# Side-chain changes in a minibinder against S-ribosylhomocysteine lyase

The target is S-ribosylhomocysteine lyase from Enterococcus faecalis.

Target sequence: MARVESFELDHNTVKAPYVRLAGTEQNGDALVEKYDLRFLQPNKDALPTGALHTLEHLLAVNMRDELKGIIDISPMGCRTGFYMIMWDQHSPQEIRDALVNVLNKVINTEVVPAVSAKECGNYKDHSLFAAKEYAKIVLDQGISLDPFERIL

Starting binder sequence: GKKTLVASYDKKTNKLRRFPKDVSKKKKEEFKKEAKKILEKYKDSTDSKEVKKELKKLYKDYTGEDVDEVHIARQGSPKLSQAGNVLVYFYKN

Structure prediction before any mutation:
């Protein structure tokens, strides 16, 4: 059976919110890192779709202002967080610091980027209000550098 | 404050990254060997305090420089014996 990294994580042992290096891929000199940006406790809560979609758009733009080499930021199917794929080595510390900065920007923004029917596949499914509320919740709980040991 | 990643060790691939350039290849290989020994010594521990202390000392012994934080990231499980990989991050404030 093919190995899927997310299936090997014991989701019942983690404590959200956290950032985690989920995996790396190396091809010659090219290094790719995948980060688990976990907002909500797995199996306990999930982002409503409007909040998830709006957060995806806001993370897509604002995380690129904080970090170089972002390939993609995509929501998890379980709606408890996002995966971020990047070129080159980073670290949980760098990613957490960027995410904190971006979530603070989220709570102060009045604009959701790319919400036209041309730019977005489901343009009606957005909620800036809910995105802000969940950003506040995540920041208030604190984002750990580690899924198992709370390092705030 | 902001912490700067100054080195990392990936146990599974045995790769050392960002390590100070003025440390010889021979010393880097010895560092990796000693880091692996420290991780094995603590393989059944879920408390990282002592392993972090030993890794901080190892870094100073081989580079002459202090690090302020060590983060031991166990992949998949909090126990090293059950983790798929272990990454060690060395930070300066």
């Amino acid at each position: 059976m093919a190995r899927v990294e997310s299936f090997e994580l014991d989701h019942n042992t983690v404590k959200a919110p956290y950032v985690r290096l989920a995996g790396t891929e190396q091809n010659g000199d090219a290094l790719v890192e995948k980060y688990d940006l976990r907002f909500l406790q797995p199996n306990k809560d999930a982002l409503p779709t409007g909040a998830l979609h709006t957060l995806e758009h806001l993370l897509a733009v604002n995380m690129r202002d904080e970090l170089k080499g972002i390939i993609d930021i995509s929501p998890m199917g379980c709606r408890t967080g996002f995966y971020m794929i990047m070129w080159d080595q980073h670290s949980p510390q760098e990613i957490r610091d960027a995410l904190v900065n971006v979530l603070n920007k989220v709570i102060n923004t009045e604009v959701v980027p790319a919400v036209s029917a041309k730019e977005c596949g489901n343009y009606k499914d957005h909620s800036l209000f809910a995105a802000k509320e969940y950003a506040k919740i995540v920041l208030d709980q604190g984002i750990s550098l580690d899924p198992f040991e709370r390092i705030l | 404050g902001k912490k700067t990643l100054v080195a990392s060790y990936d146990k599974k691939t045995n790769k050392l990254r960002r390590f100070p350039k003025d440390v010889s290849k021979k010393k880097k290989e010895e560092f990796k060997k000693e880091a692996k020994k420290i991780l094995e010594k603590y393989k059944d521990s879920t408390d990282s305090k002592e392993v972090k202390k030993e890794l901080k000392k190892l870094y100073k012994d081989y580079t002459g420089e202090d690090v302020d934080e060590v983060h031991i990231a166990r992949q998949g499980s909090p126990k090293l014996s059950q983790a798929g990989n272990v990454l060690v991050y060395f930070y300066k404030n």

All structures and outcomes described here are predictions from a structural model, and none has been verified by measurement.

## Step 1: Tyr89 to Phe

If you change Tyr89 to Phe in this binder, predicted binding goes down. Either ring, projecting from the fourth strand, rests against target Ser91 and Pro92. Elsewhere, binder Lys3 leaves target Gln93, and binder Leu5 and Arg18 loosen their hold on target Gln89. The tyrosine hydroxyl has no evident partner on the target, so its contribution may be indirect. Tyr89 stays.

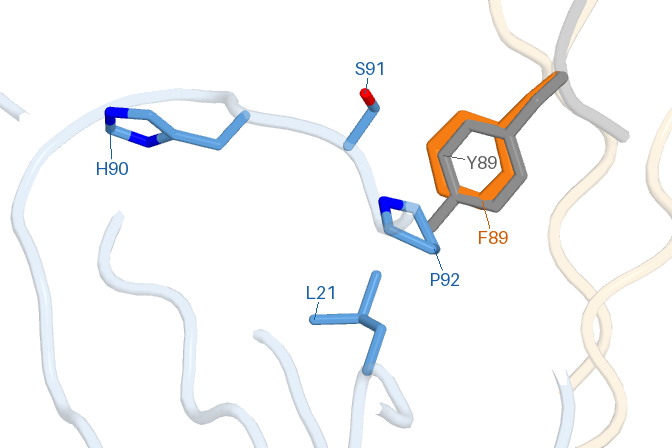
Tyr89 to Phe, with the old side chain in gray, the new one in orange, and target Leu21, His90, Ser91 and Pro92 in blue. Each close-up shows one of several predicted models, with close polar atoms joined by dashes; only those that persist from model to model count as bonds in the text.

## Step 2: Gln75 to Thr

For the Gln75 to Thr variant, the modelled interface binds worse. In this loop, glutamine hydrogen-bonds to the backbone of target Leu21, whereas threonine touches target Ala22 and makes a backbone hydrogen bond with target Arg20.

New contacts form with target Thr24, Gln26 and Gln93, but binder Lys52 loses its salt bridge to target Glu149, and binder Gly76 its backbone bond to target Asp10. These losses may outweigh the gains. The starting design remains the running best.

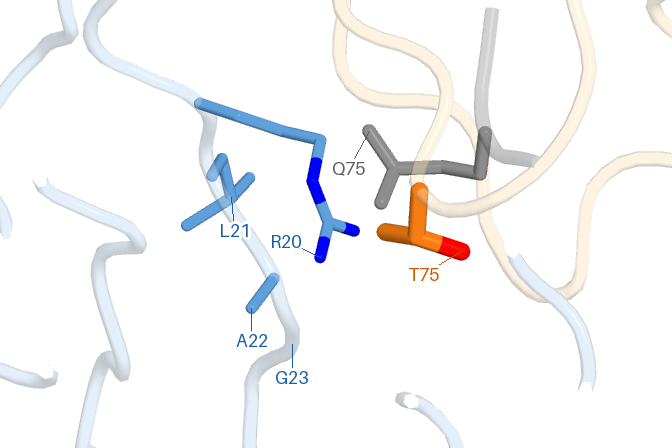
Gln75 to Thr, shown with target Arg20, Leu21, Ala22 and Gly23.

## Step 3: Pro78 to Phe

Changing Pro78 to Phe seems to leave predicted affinity about intact. The loop proline lies against target Phe148, and the aromatic ring keeps that contact while also reaching target Glu149. The added surface may be offset as binder Leu5 parts from target Gln89 and binder Gln75 loses its bond to target Leu21. The change is not kept.

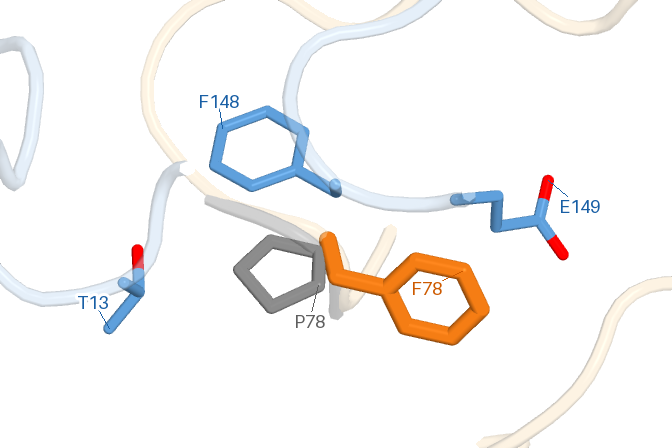
Pro78 to Phe, shown with target Thr13, Phe148 and Glu149.

## Step 4: His71 to Trp

Binding is computed for His71 to Trp, and the change hurts it severely. Histidine, on the third strand, fits against target Pro92 and Leu145 and hydrogen-bonds to target Asp146. With tryptophan, the binder cannot be placed reliably on the target. The larger ring plausibly overfills a site suited to a compact, polar one. His71 stays.

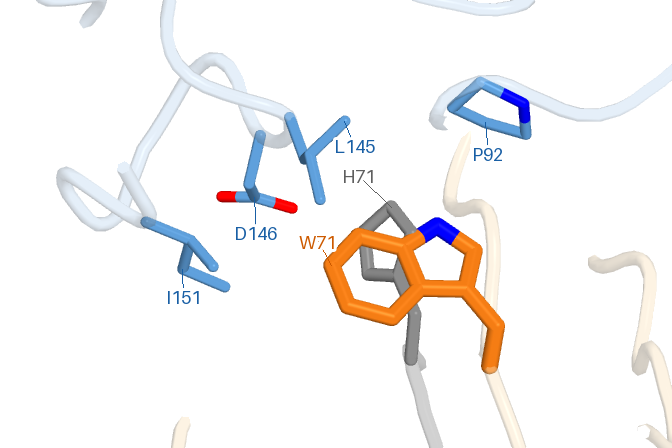
His71 to Trp, shown with target Pro92, Leu145, Asp146 and Ile151.

## Step 5: Gln75 to Val

If you change Gln75 to Val, predicted binding probably goes down. Valine's side chain cannot hydrogen-bond and only grazes target Glu5, Arg20 and Leu21. As in step 2, binder Lys52 and Gly76 lose their links to target Glu149 and Asp10, which suggests that any cost arises beyond the changed residue. The running best is unchanged.

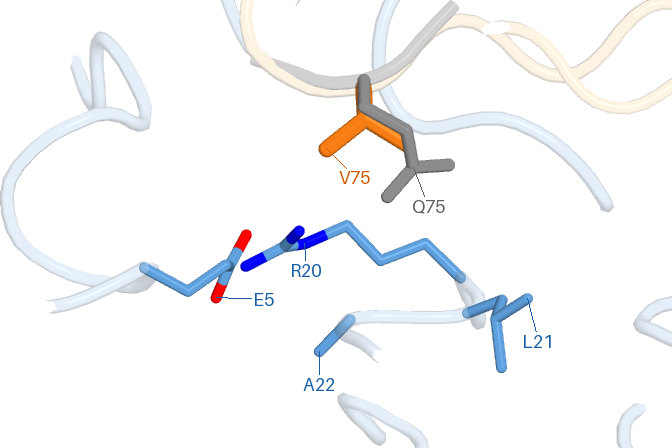
Gln75 to Val, shown with target Glu5, Arg20, Leu21 and Ala22.

## Step 6: Arg18 to His

For the Arg18 to His variant, the interface is predicted to bind worse. Arginine reaches from a loop to hydrogen-bond with the side chain and backbone of target Gln89, and the shorter histidine misses the backbone. Binder Lys3, Leu5 and Gly76 also lose contacts, and a new salt bridge from binder Lys2 to target Asp97 apparently fails to compensate. Arg18 stays.

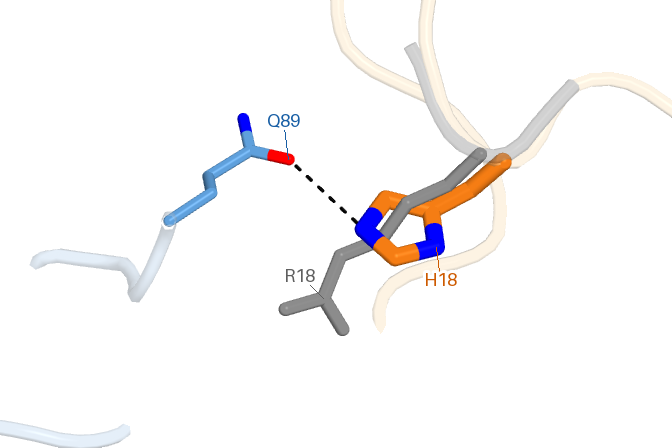
Arg18 to His, shown with target Gln89.

## Step 7: Ser48 to Val

Changing Ser48 to Val seems to enhance predicted affinity. The loop serine hydrogen-bonds to target Glu149, which valine merely brushes, so the contacts do not explain the gain. An exposed hydrogen bond can be worth little, because water competes for both partners. The Val48 design becomes the running best.

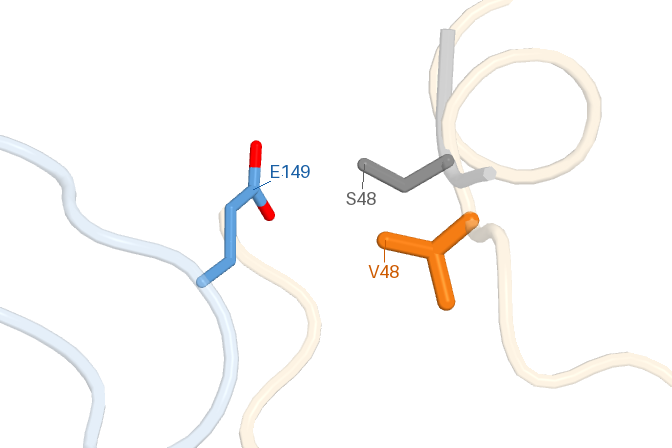
Ser48 to Val, shown with target Glu149.

## Step 8: Arg18 to Asn

Binding is modelled for Arg18 to Asn, and the change weakens it. Like histidine, asparagine still hydrogen-bonds to target Gln89 but loses the bond to its backbone. Binder His71 also sits less closely against target Asp146. Both replacements suggest that polarity alone is insufficient here, and that arginine's reach matters. The change is dropped.

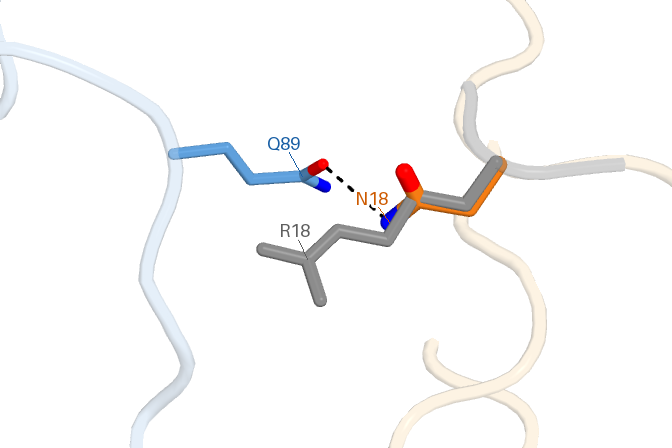
Arg18 to Asn, shown with target Gln89.

## Step 9: Gly84 to Lys

If you change Gly84 to Lys, predicted binding stays roughly put. The loop glycine has no lasting contact with the target. Lysine lies against target Glu8 but brings its positive charge near target Arg3. Other binder residues gain contacts with target Glu5 and lose them with target Leu21. These effects may cancel, and Gly84 stays.

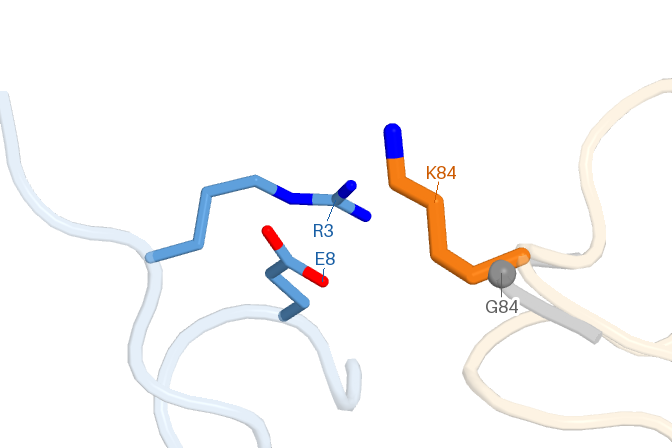
Gly84 to Lys, shown with target Arg3 and Glu8.

## Step 10: Leu87 to Val

For the Leu87 to Val variant, the modelled interface binds slightly better. Both side chains make nonpolar contact with target Leu21 from the fourth strand, while binder Gln75 loses its bond to that residue's backbone. The contacts offer no clear reason for the gain, though valine's preference for strands may contribute. Val87 joins Val48 in the running best.

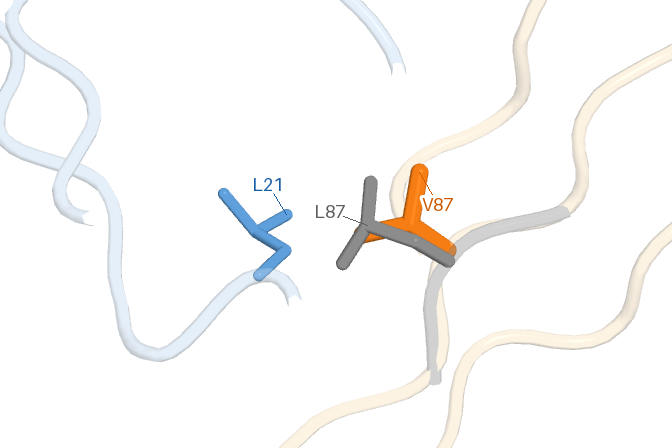
Leu87 to Val, shown with target Leu21.

## Step 11: Lys52 to His

Changing Lys52 to His seems to diminish predicted affinity. Lysine, on the second helix, forms a salt bridge with target Glu149. Histidine, shorter and mostly uncharged, finds no stable partner. New hydrogen bonds from binder Lys3 to target Gln93 and from binder Asp10 to target Thr24 apparently cannot replace the charge pair. Lys52 stays.

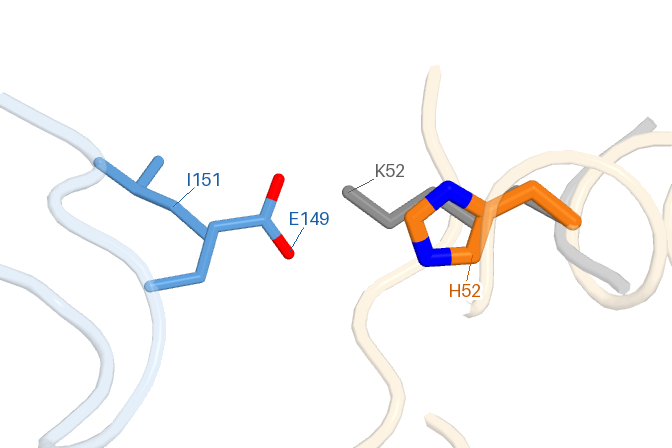
Lys52 to His, shown with target Glu149 and Ile151.

## Step 12: Gln75 to Thr

Binding is computed for Gln75 to Thr in the design carrying Val48 and Val87, and the change helps it. Glutamine by now only skims target Leu21, Ala22 and Gly23. Threonine settles against the first two and makes a backbone hydrogen bond with target Arg20. Binder Asp10 and Lys15 engage target Thr24 and Gln26, although binder Tyr91 lies less snugly on target Ser91.

Unlike in step 2, glutamine has no hydrogen bond to give up, and the salt bridge from binder Lys52 survives. This may explain why the same change has opposite outcomes in closely related designs. Thr75 enters the running best.

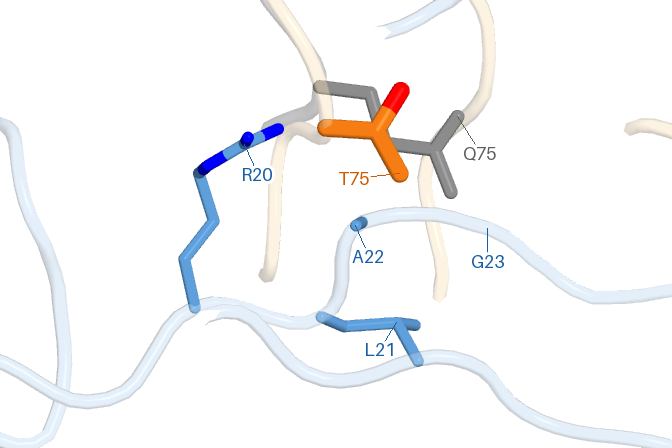
Gln75 to Thr, shown with target Arg20, Leu21, Ala22 and Gly23.

## Step 13: Thr75 to Ser

If you change Thr75 to Ser, predicted binding stays about level. Serine keeps the backbone bond with target Arg20 and the contact with target Ala22 but, lacking the methyl group, no longer rests on target Leu21. The shared contacts may therefore matter more than the methyl. Thr75 is retained.

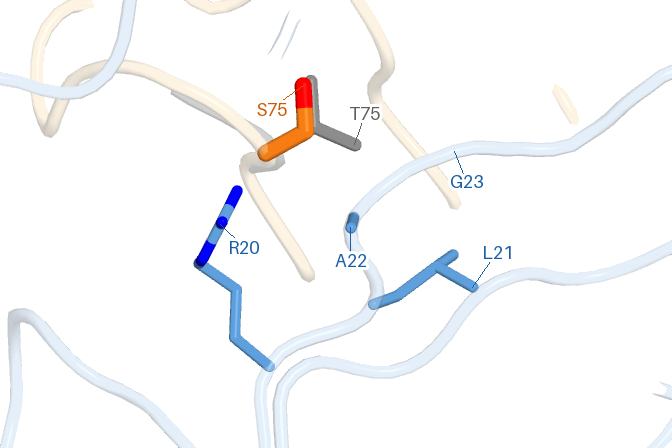
Thr75 to Ser, shown with target Arg20, Leu21, Ala22 and Gly23.

## Step 14: Pro78 to Tyr

For the Pro78 to Tyr variant, the interface is predicted to bind far worse. Proline now touches target Thr13 and Phe148, whereas tyrosine keeps only Phe148. Binder Arg74 comes away from target Phe148, and binder Thr75 loses its bond to target Arg20 as it and binder Gly76 meet target Glu5.

The loop appears to rearrange. Bulk alone is an incomplete explanation, since phenylalanine is tolerated in step 3; the hydroxyl or the intervening changes could make the difference. Pro78 stays.

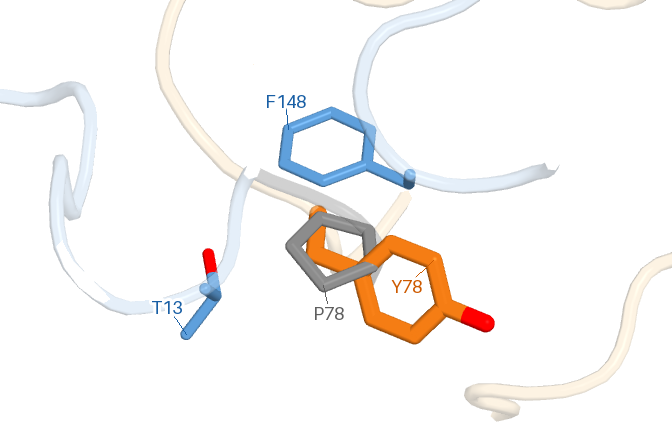
Pro78 to Tyr, shown with target Thr13 and Phe148.

## Step 15: Pro78 to Ser

Changing Pro78 to Ser seems to lower predicted affinity. Serine also keeps target Phe148 and loses target Thr13, while binder Gly1 gains a backbone bond to target Gln93. In this design, proline's rigid ring may hold the loop where it can span Thr13 and Phe148 on the target. The change is dropped.

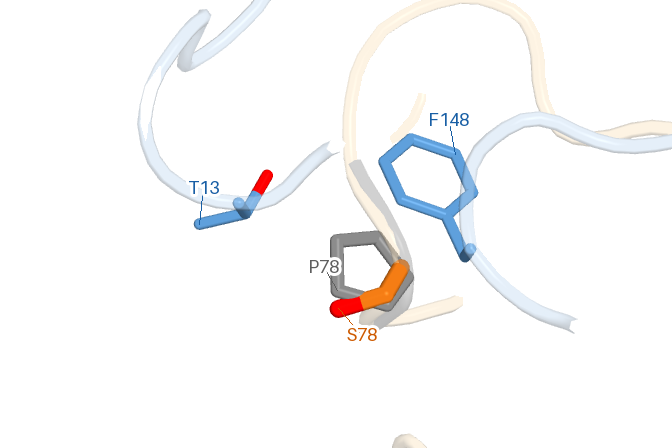
Pro78 to Ser, shown with target Thr13 and Phe148.

## Step 16: Arg17 to Asn

Binding is modelled for Arg17 to Asn, and the change hurts it. Arginine, on the second strand, hydrogen-bonds to target Gln26 and lies along target Leu31 and Gln89. Asparagine scarcely reaches Gln89, and binder Asp10 and Lys15 let go of target Thr24 and Gln26. A long side chain with a polar tip appears to support this whole patch. Arg17 stays.

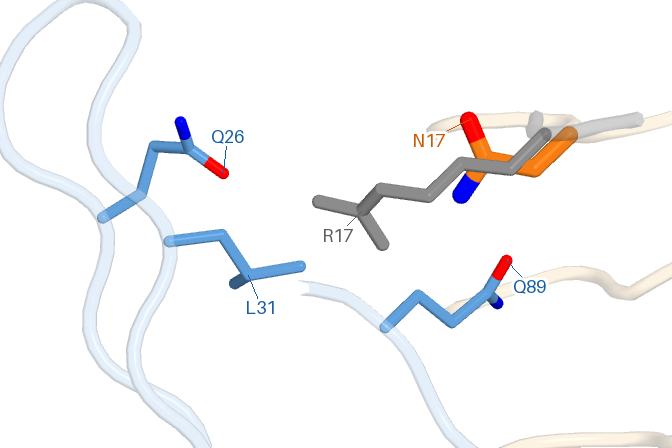
Arg17 to Asn, shown with target Gln26, Leu31 and Gln89.

## The final design

The best design overall comes from step 12 and carries Ser48 to Val, Gln75 to Thr and Leu87 to Val. It is predicted to bind far better than the starting design, with moderate confidence in the modelled interface.

Final binder sequence: GKKTLVASYDKKTNKLRRFPKDVSKKKKEEFKKEAKKILEKYKDSTDVKEVKKELKKLYKDYTGEDVDEVHIARTGSPKLSQAGNVVVYFYKN

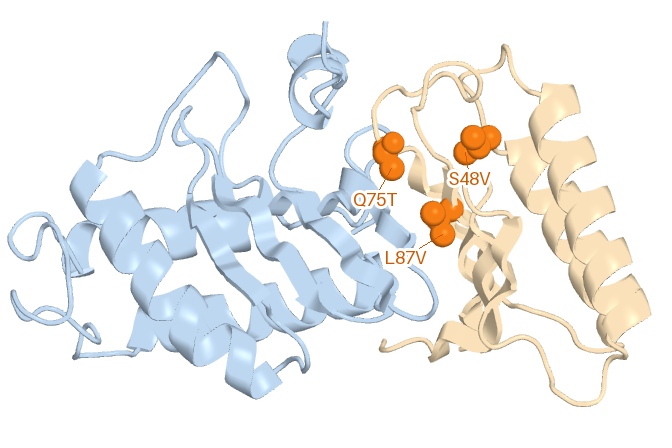
The whole final complex, with the target in pale blue, the binder in pale orange, and the side chains that differ from the start as orange spheres.

## What this target wants from a binder

The predictions favor long, basic side chains at binder positions 17, 18 and 52: arginines for the patch around target Gln26 and Gln89, and lysine to pair with target Glu149. They favor a compact, polar histidine at position 71, against target Pro92, Leu145 and Asp146, and tyrosine over phenylalanine at 89, beside target Ser91 and Pro92.

Valine is preferred at binder position 48 and, slightly, at 87 against target Leu21. With those in place, the predictions favor a small threonine or serine at 75, next to target Arg20 and Ala22, and proline at 78, against target Thr13 and Phe148.

They argue against shorter, neutral residues at binder positions 17, 18 and 52, tryptophan at 71, and tyrosine or serine at 78. They also caution against assuming that a loop change behaves alike in different designs, because the contacts around it shift as other changes accumulate.